A minibinder against an SNase-like nuclease from Acaryochloris

We began with a three-helix minibinder of 67 residues, its third helix lying across an SNase-like nuclease from Acaryochloris. Every structure and binding outcome here came from a model, and none was measured.

The target: MGCDPPSSTITNDVAPANTTPAEVLSTGDGDTLKVRSKDGTSSKIRIGCIDAPESSQEYGPEAGQRLKALLPSGITIELWEITTDQYGRTVAEIYSEGKSVGLQLVQEGYAVVYHRYLEGCSATADQYIAAEEEARSQKLNFWSQSNPEMPWDFRRSR

The starting binder: MVKFTEEQIRKQFKKRYGMSKEEFKEFMKGFKEYMKSDDDELWDKYFNAMDDIIADIFEEMKKKKKQ

Predicted starting complex, target first:
Amino acid sequence: MGCDPPSSTITNDVAPANTTPAEVLSTGDGDTLKVRSKDGTSSKIRIGCIDAPESSQEYGPEAGQRLKALLPSGITIELWEITTDQYGRTVAEIYSEGKSVGLQLVQEGYAVVYHRYLEGCSATADQYIAAEEEARSQKLNFWSQSNPEMPWDFRRSR
Amino acid sequence: MVKFTEEQIRKQFKKRYGMSKEEFKEFMKGFKEYMKSDDDELWDKYFNAMDDIIADIFEEMKKKKKQ
Repeated sequence: MGCDPPSSTITNDVAPANTTPAEVLSTGDGDTLKVRSKDGTSSKIRIGCIDAPESSQEYGPEAGQRLKALLPSGITIELWEITTDQYGRTVAEIYSEGKSVGLQLVQEGYAVVYHRYLEGCSATADQYIAAEEEARSQKLNFWSQSNPEMPWDFRRSR
Repeated sequence: MVKFTEEQIRKQFKKRYGMSKEEFKEFMKGFKEYMKSDDDELWDKYFNAMDDIIADIFEEMKKKKKQ
């Protein structure tokens, strides 16, 4: 008897209109990647709405490995841009083959919801919240820890 | 595109982390060099650290708007 995959029966993971295609160059930790746009410009992307454990944090390397597996170098993804700051940091939701990568990481317990940015994700915010509750109830990955430290708390203490 | 002055960012680093002006100048020098580089290994130090600062500024702007 195997474990069931996370449920997707309630949600439709279709990329929104007006996304921007980009080629994956590399992934960083579990919520960061570098892409190349059609004009040849590279940029560093923060996956919006979620927060993955830091690379030095428990489950950080596992989250990074999962993102790398989902986003192999050379594939084309769709970016739903939430914001870009004056330093070139782009925060975006990422879609691969029409499916939200950030939501998948939350469903699998490799990332948590970053509530401070949910307003930019309002069209999908309920999906993120539900996915996190399901992953937590199933004690998946990050949630298998007895007292998990949230990534934003880890950053503050370090 | 939302723009913050470097002084707004400095004040937030001071508020959140107690960072001095000298430490902030050094951090921002490294941050700007990192953002131009192909280096992927300093995500935690530079890229991710800015996330909480930007969120703090947005939250403060919302509070002022409500008053």

Along that helix, the binder's Trp43 and Phe47 rested on the target's strands around Thr32 and Lys44, while a run of acidic side chains faced the target's Arg46, Arg89, Arg116 and Arg155. The other two helices gathered around the target's Tyr87. Each step introduced mutations into the baseline, the best design up to that point.

Step 1. We looked at E6Q/F47D, and the predicted call was essentially no change in binding. The binder's Phe47 had lain against the target's Thr32, Lys44, Ile45, Arg46 and Arg89. Aspartate traded that broad contact for a salt bridge and backbone hydrogen bond to Arg89, perhaps an even exchange. Gln6 kept the hydrogen bond to the target's Tyr87. The baseline stood.

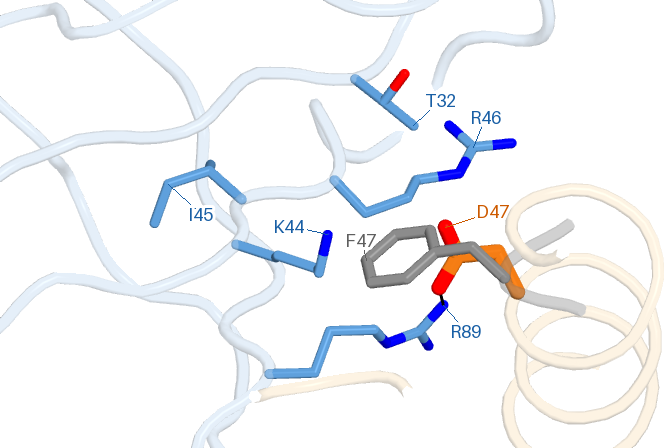
F47D beside the target's Thr32, Lys44, Arg46 and Arg89, with the old side chain gray, the new one orange and target residues blue. Only one of the repeated predictions is pictured each time, with dashes for its possible hydrogen bonds; the discussion ignores those that don't recur across predictions.

Step 2. Y34F/N48K in the binder strengthened predicted binding, and became the baseline. Asn48 had hydrogen-bonded to the target's Asp29 and Glu54; lysine formed salt bridges with both, and with the target's Asp31 and Asp51. Phe34 met the target's Lys44 just as tyrosine had. A positive charge in an acidic cluster was the likelier explanation, though neither mutation was tried alone.

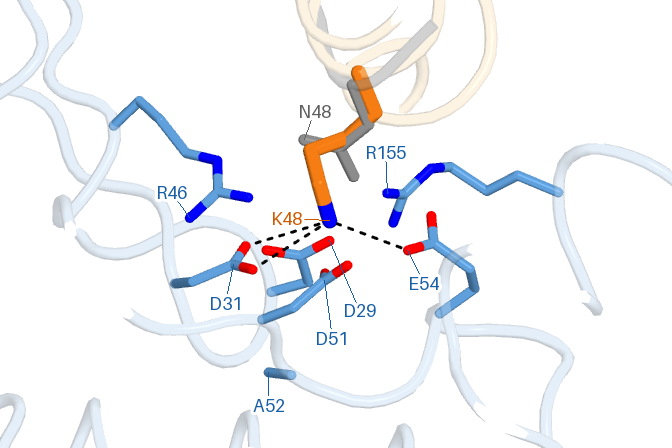
N48K among the target's Asp29, Asp31, Asp51 and Glu54.

Step 3. Carrying W43Y, the binder improved on the baseline in predicted binding, and we kept it. Tyrosine retained tryptophan's contacts with the target's Gly28, Thr32 and Lys44 but let go of Leu33 and Lys34. The smaller ring may have let the helix settle, since the binder's Lys48 now also pressed against the target's Asp31 and Arg46.

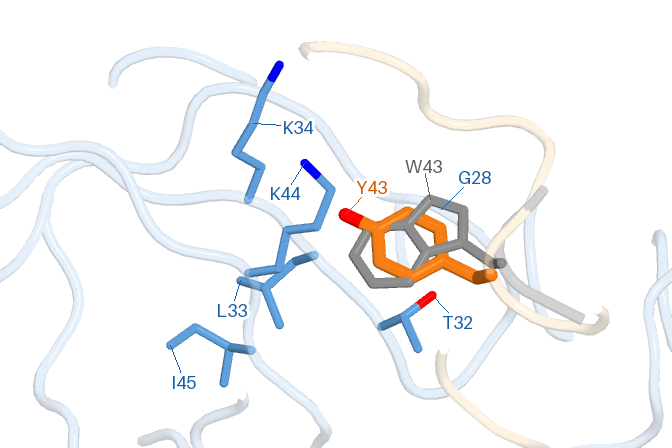
W43Y with the target's Gly28, Thr32, Leu33, Lys34 and Lys44.

Step 4. As a result of D51E/K62R, predicted affinity decreased. The binder's Glu51 preserved aspartate's salt bridges to the target's Arg46 and Arg89 and reached Tyr117, but Arg62 lost the bridge that lysine had made to the target's Glu119. Either mutation could have been responsible, and both were dropped.

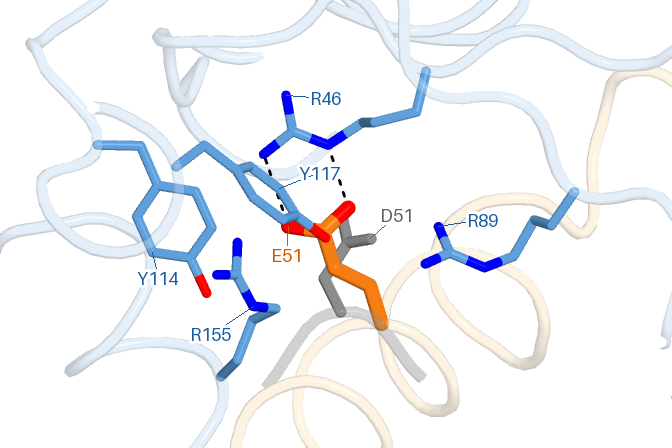
D51E near the target's Arg46, Arg89 and Tyr117.

Step 5. Next came K3I, for which the prediction was about the same binding. Near the binder's N-terminus, lysine had only grazed the target's Gln86, and isoleucine settled against it. That added contact brought no evident benefit, so Lys3 stayed.

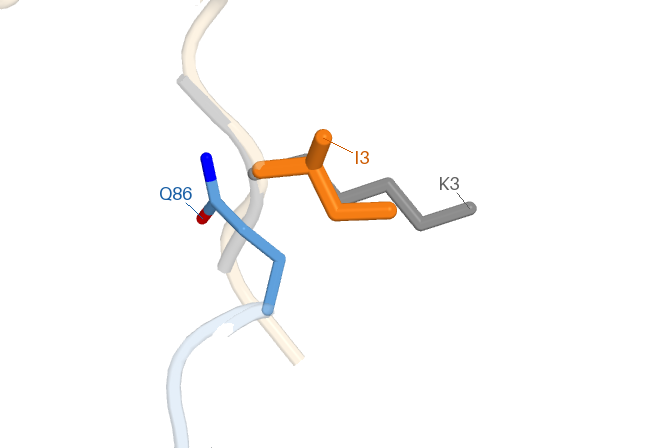
K3I beside the target's Gln86.

Step 6. S37W/F47E weakened predicted binding drastically, and was discarded. The binder's Ser37 had made a backbone hydrogen bond to the target's Lys44, with Phe47 lying on the strands nearby, but the variant could not be placed reliably. Aspartate had been tolerated at position 47 in an earlier background, so the bulky loop tryptophan was a suspect, though the longer glutamate could not be cleared.

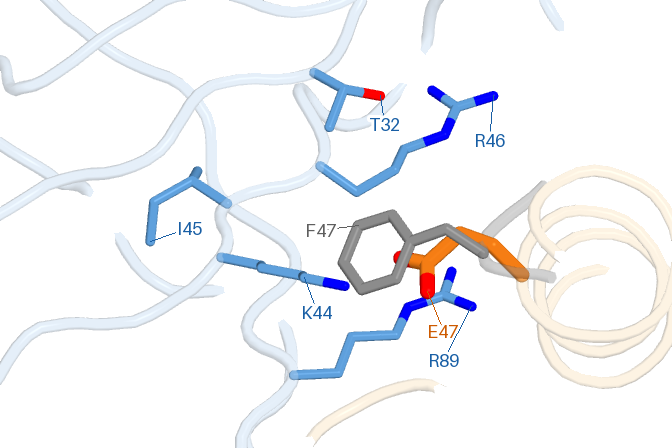
F47E with the target's Thr32, Lys44, Ile45, Arg46 and Arg89.

Step 7. With M1H, the binder was practically unchanged in predicted binding. Methionine had leaned on the target's Asp85 and Gln86, whereas histidine merely brushed Thr84. This terminal side chain apparently contributed little, and the baseline remained.

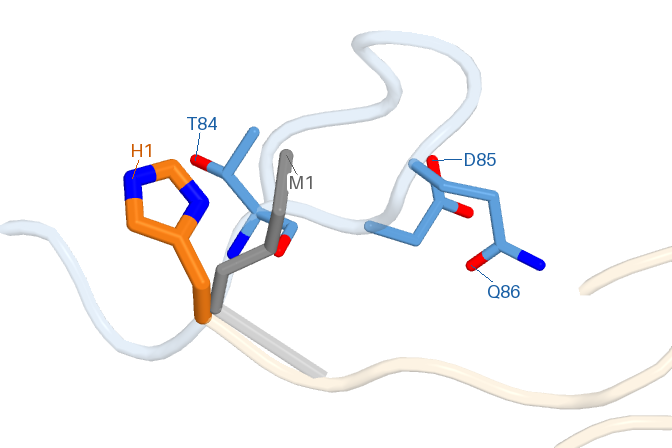
M1H near the target's Thr84, Asp85 and Gln86.

Step 8. As a result of A55L, predicted affinity increased, giving a new baseline. In the third helix, alanine had reached only the target's Arg116. Leucine spanned Tyr114, Arg116 and Tyr117, probably filling a hydrophobic space lined by the two rings and the arginine's aliphatic stem.

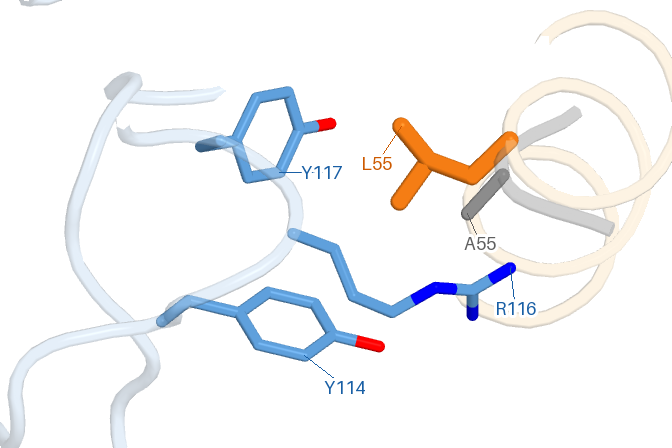
A55L with the target's Tyr114, Arg116 and Tyr117.

Step 9. We tried K48F/D51E, and the prediction was much weaker binding. The binder's Phe48 touched the target's Thr32, Arg46 and Arg155 but forfeited every salt bridge to the acidic cluster, while Glu51 still paired with the target's Arg46 and Arg89. Leaving those acids without a partner plausibly did much of the damage, although Glu51 may have shared the blame. Neither was kept.

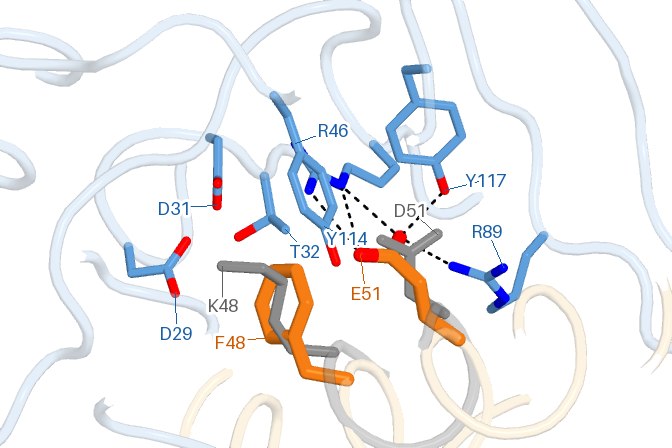
K48F/D51E with the target's Asp29, Asp31, Thr32, Arg46 and Arg89.

Step 10. M50N in the binder sharply weakened predicted binding, and was rejected. Methionine had lain against the target's Arg89, which the shorter, polar asparagine scarcely reached. The binder's Phe34 also lost its backbone hydrogen bond to the target's Lys44. Methionine may therefore have both covered the arginine's stem and supported the binder's own helices.

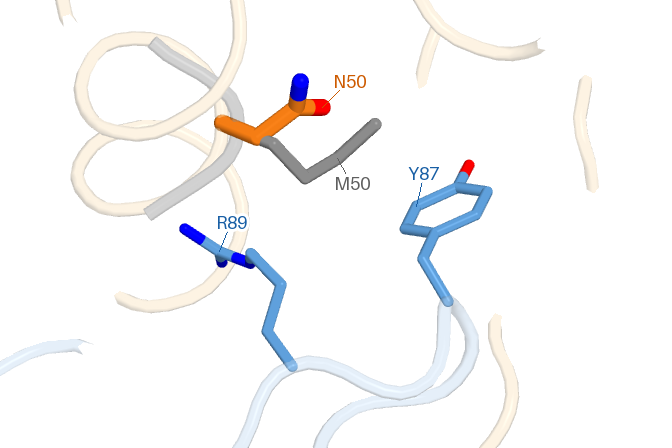
M50N near the target's Tyr87 and Arg89.

Step 11. Carrying D51E/D52K, the binder fell far below the baseline in predicted binding, and no trustworthy arrangement of the complex emerged. The binder's Asp51 had bridged to the target's Arg46 and Arg89, and its Asp52 to Arg116 and Arg155. A lysine facing those arginines would presumably be repelled, but its effect was not separated from the glutamate's. Both aspartates stayed.

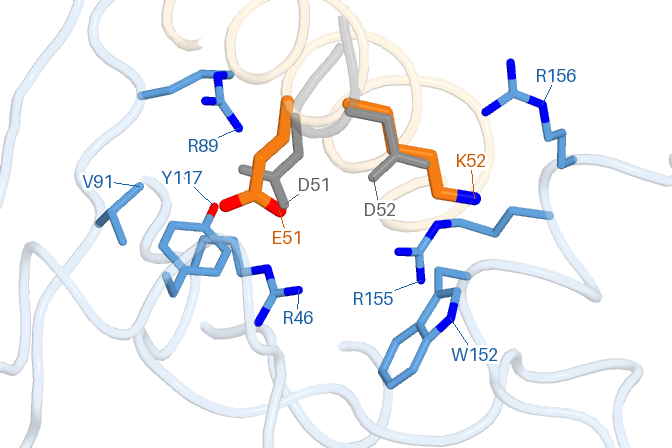
D51E/D52K laid onto the earlier design's pose, near the target's Arg46, Arg89, Tyr117 and Arg155.

Step 12. With D51E/E59Y, predicted affinity dropped steeply. This time the binder's Glu51 held the target's Arg46 but lost Arg89 and Tyr117. Tyr59 rested against the target's Arg116 without the salt bridge that glutamate had supplied. Losing charge pairs at both places probably mattered, and we kept the baseline.

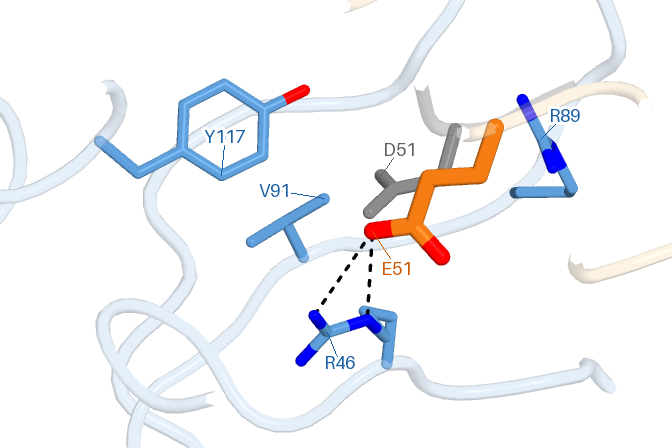
D51E with the target's Arg46, Arg89, Val91 and Tyr117.

Step 13. For R16Y/M35F, the predicted call was a large loss of binding. Tyr16 removed a positive charge near the target's Arg116 and Arg156, which looked helpful. However, Phe35 kept only methionine's contact with the target's Arg89, and both it and the binder's Phe34 lost interactions with the target's Lys44. The rigid ring may have fitted poorly, or Arg16 may have had an unseen role. The pair was dropped.

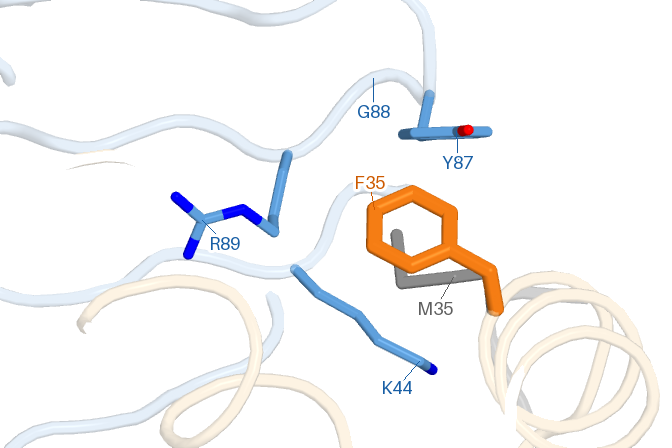
M35F with the target's Lys44, Tyr87, Gly88 and Arg89.

Step 14. L55Y in the binder weakened predicted binding. Tyrosine gained a hydrogen bond to the backbone of the target's Arg116 and still touched Tyr117, but lost Tyr114. Together with the alanine result, this suggested a space better suited to a medium aliphatic side chain, and Leu55 stayed.

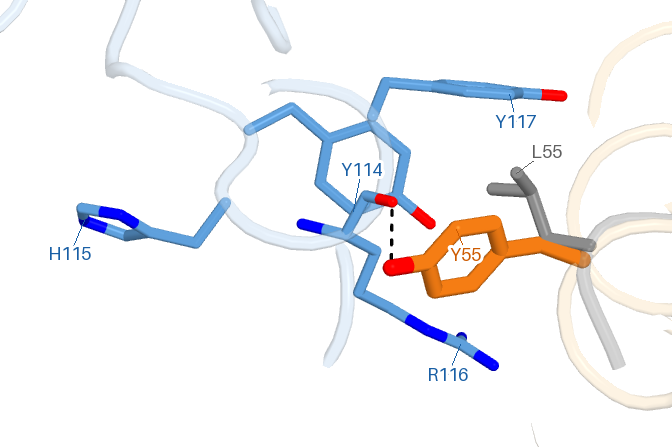
L55Y with the target's Tyr114, Arg116 and Tyr117.

Step 15. Carrying K3V/A49P, the binder surpassed the baseline in predicted binding and replaced it. Val3 rested on the target's Gln86, where lysine had no lasting contact, and the binder's Val2 gained the target's Asp85. Pro49, like alanine, had no stable target partner, though proline can bend a helix. Since isoleucine at position 3 had reached Gln86 without benefit, the contacts did not really explain this gain.

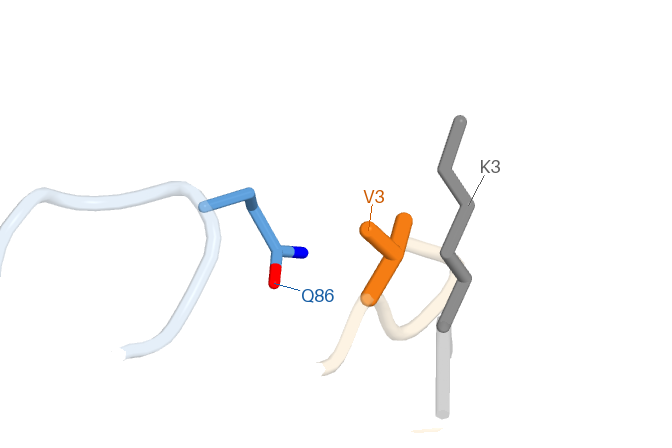
K3V beside the target's Gln86.

Step 16. As a result of F4S/D40A, predicted affinity decreased, and the baseline stood. The binder's Ala40 gave up aspartate's hydrogen bond to the target's Ser26. Ser4 kept the backbone hydrogen bond to the target's Gln86, but the binder's Met1 and Val2 lost contacts along the target's Thr84 to Gln86. Loosening at either site could have accounted for the result.

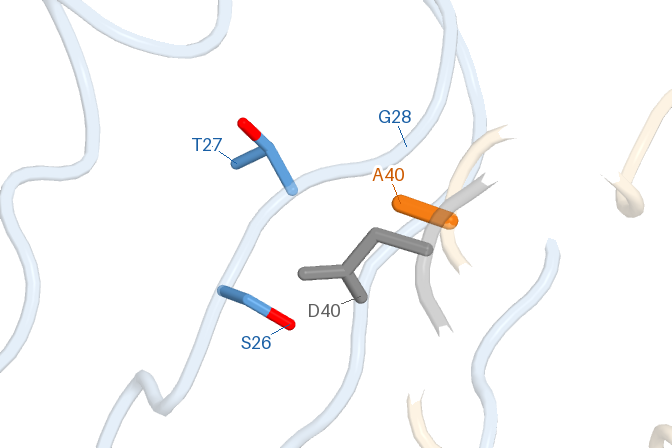
D40A near the target's Ser26, Thr27 and Gly28.

The best design came from step 15. It carried K3V/Y34F/W43Y/N48K/A49P/A55L, had a confidently modelled interface, and was predicted to bind far better than the starting binder.

Its sequence: MVVFTEEQIRKQFKKRYGMSKEEFKEFMKGFKEFMKSDDDELYDKYFKPMDDIILDIFEEMKKKKKQ

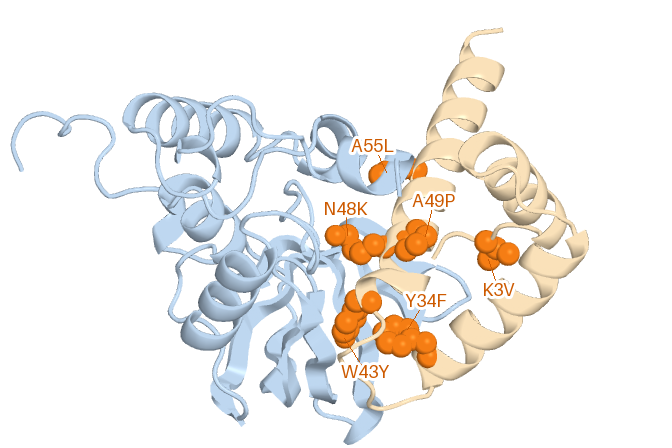
The final complex, with the target pale blue, the binder pale orange and side chains that differ from the start as orange spheres.

So what did this target want? The predictions favored a third helix matched to alternating charges: lysine at binder position 48 for the target's Asp29, Asp31, Asp51 and Glu54, then aspartates at 51 and 52 and glutamate at 59 for its arginines. That evidence came from paired mutations. Single mutations spoke more directly about shape, favoring tyrosine over tryptophan at 43, methionine over asparagine at 50, and leucine over both alanine and tyrosine at 55. Phe47 made broad contact, yet one variant did as well with aspartate, and single changes at positions 1 and 3 mattered little.

The predictions argued against changes that removed or reversed the third helix's charges, or disturbed the binder's hold on the target's Lys44. Glutamate at binder position 51 also deserved caution: it was never tested alone, but every variant carrying it was predicted to bind worse.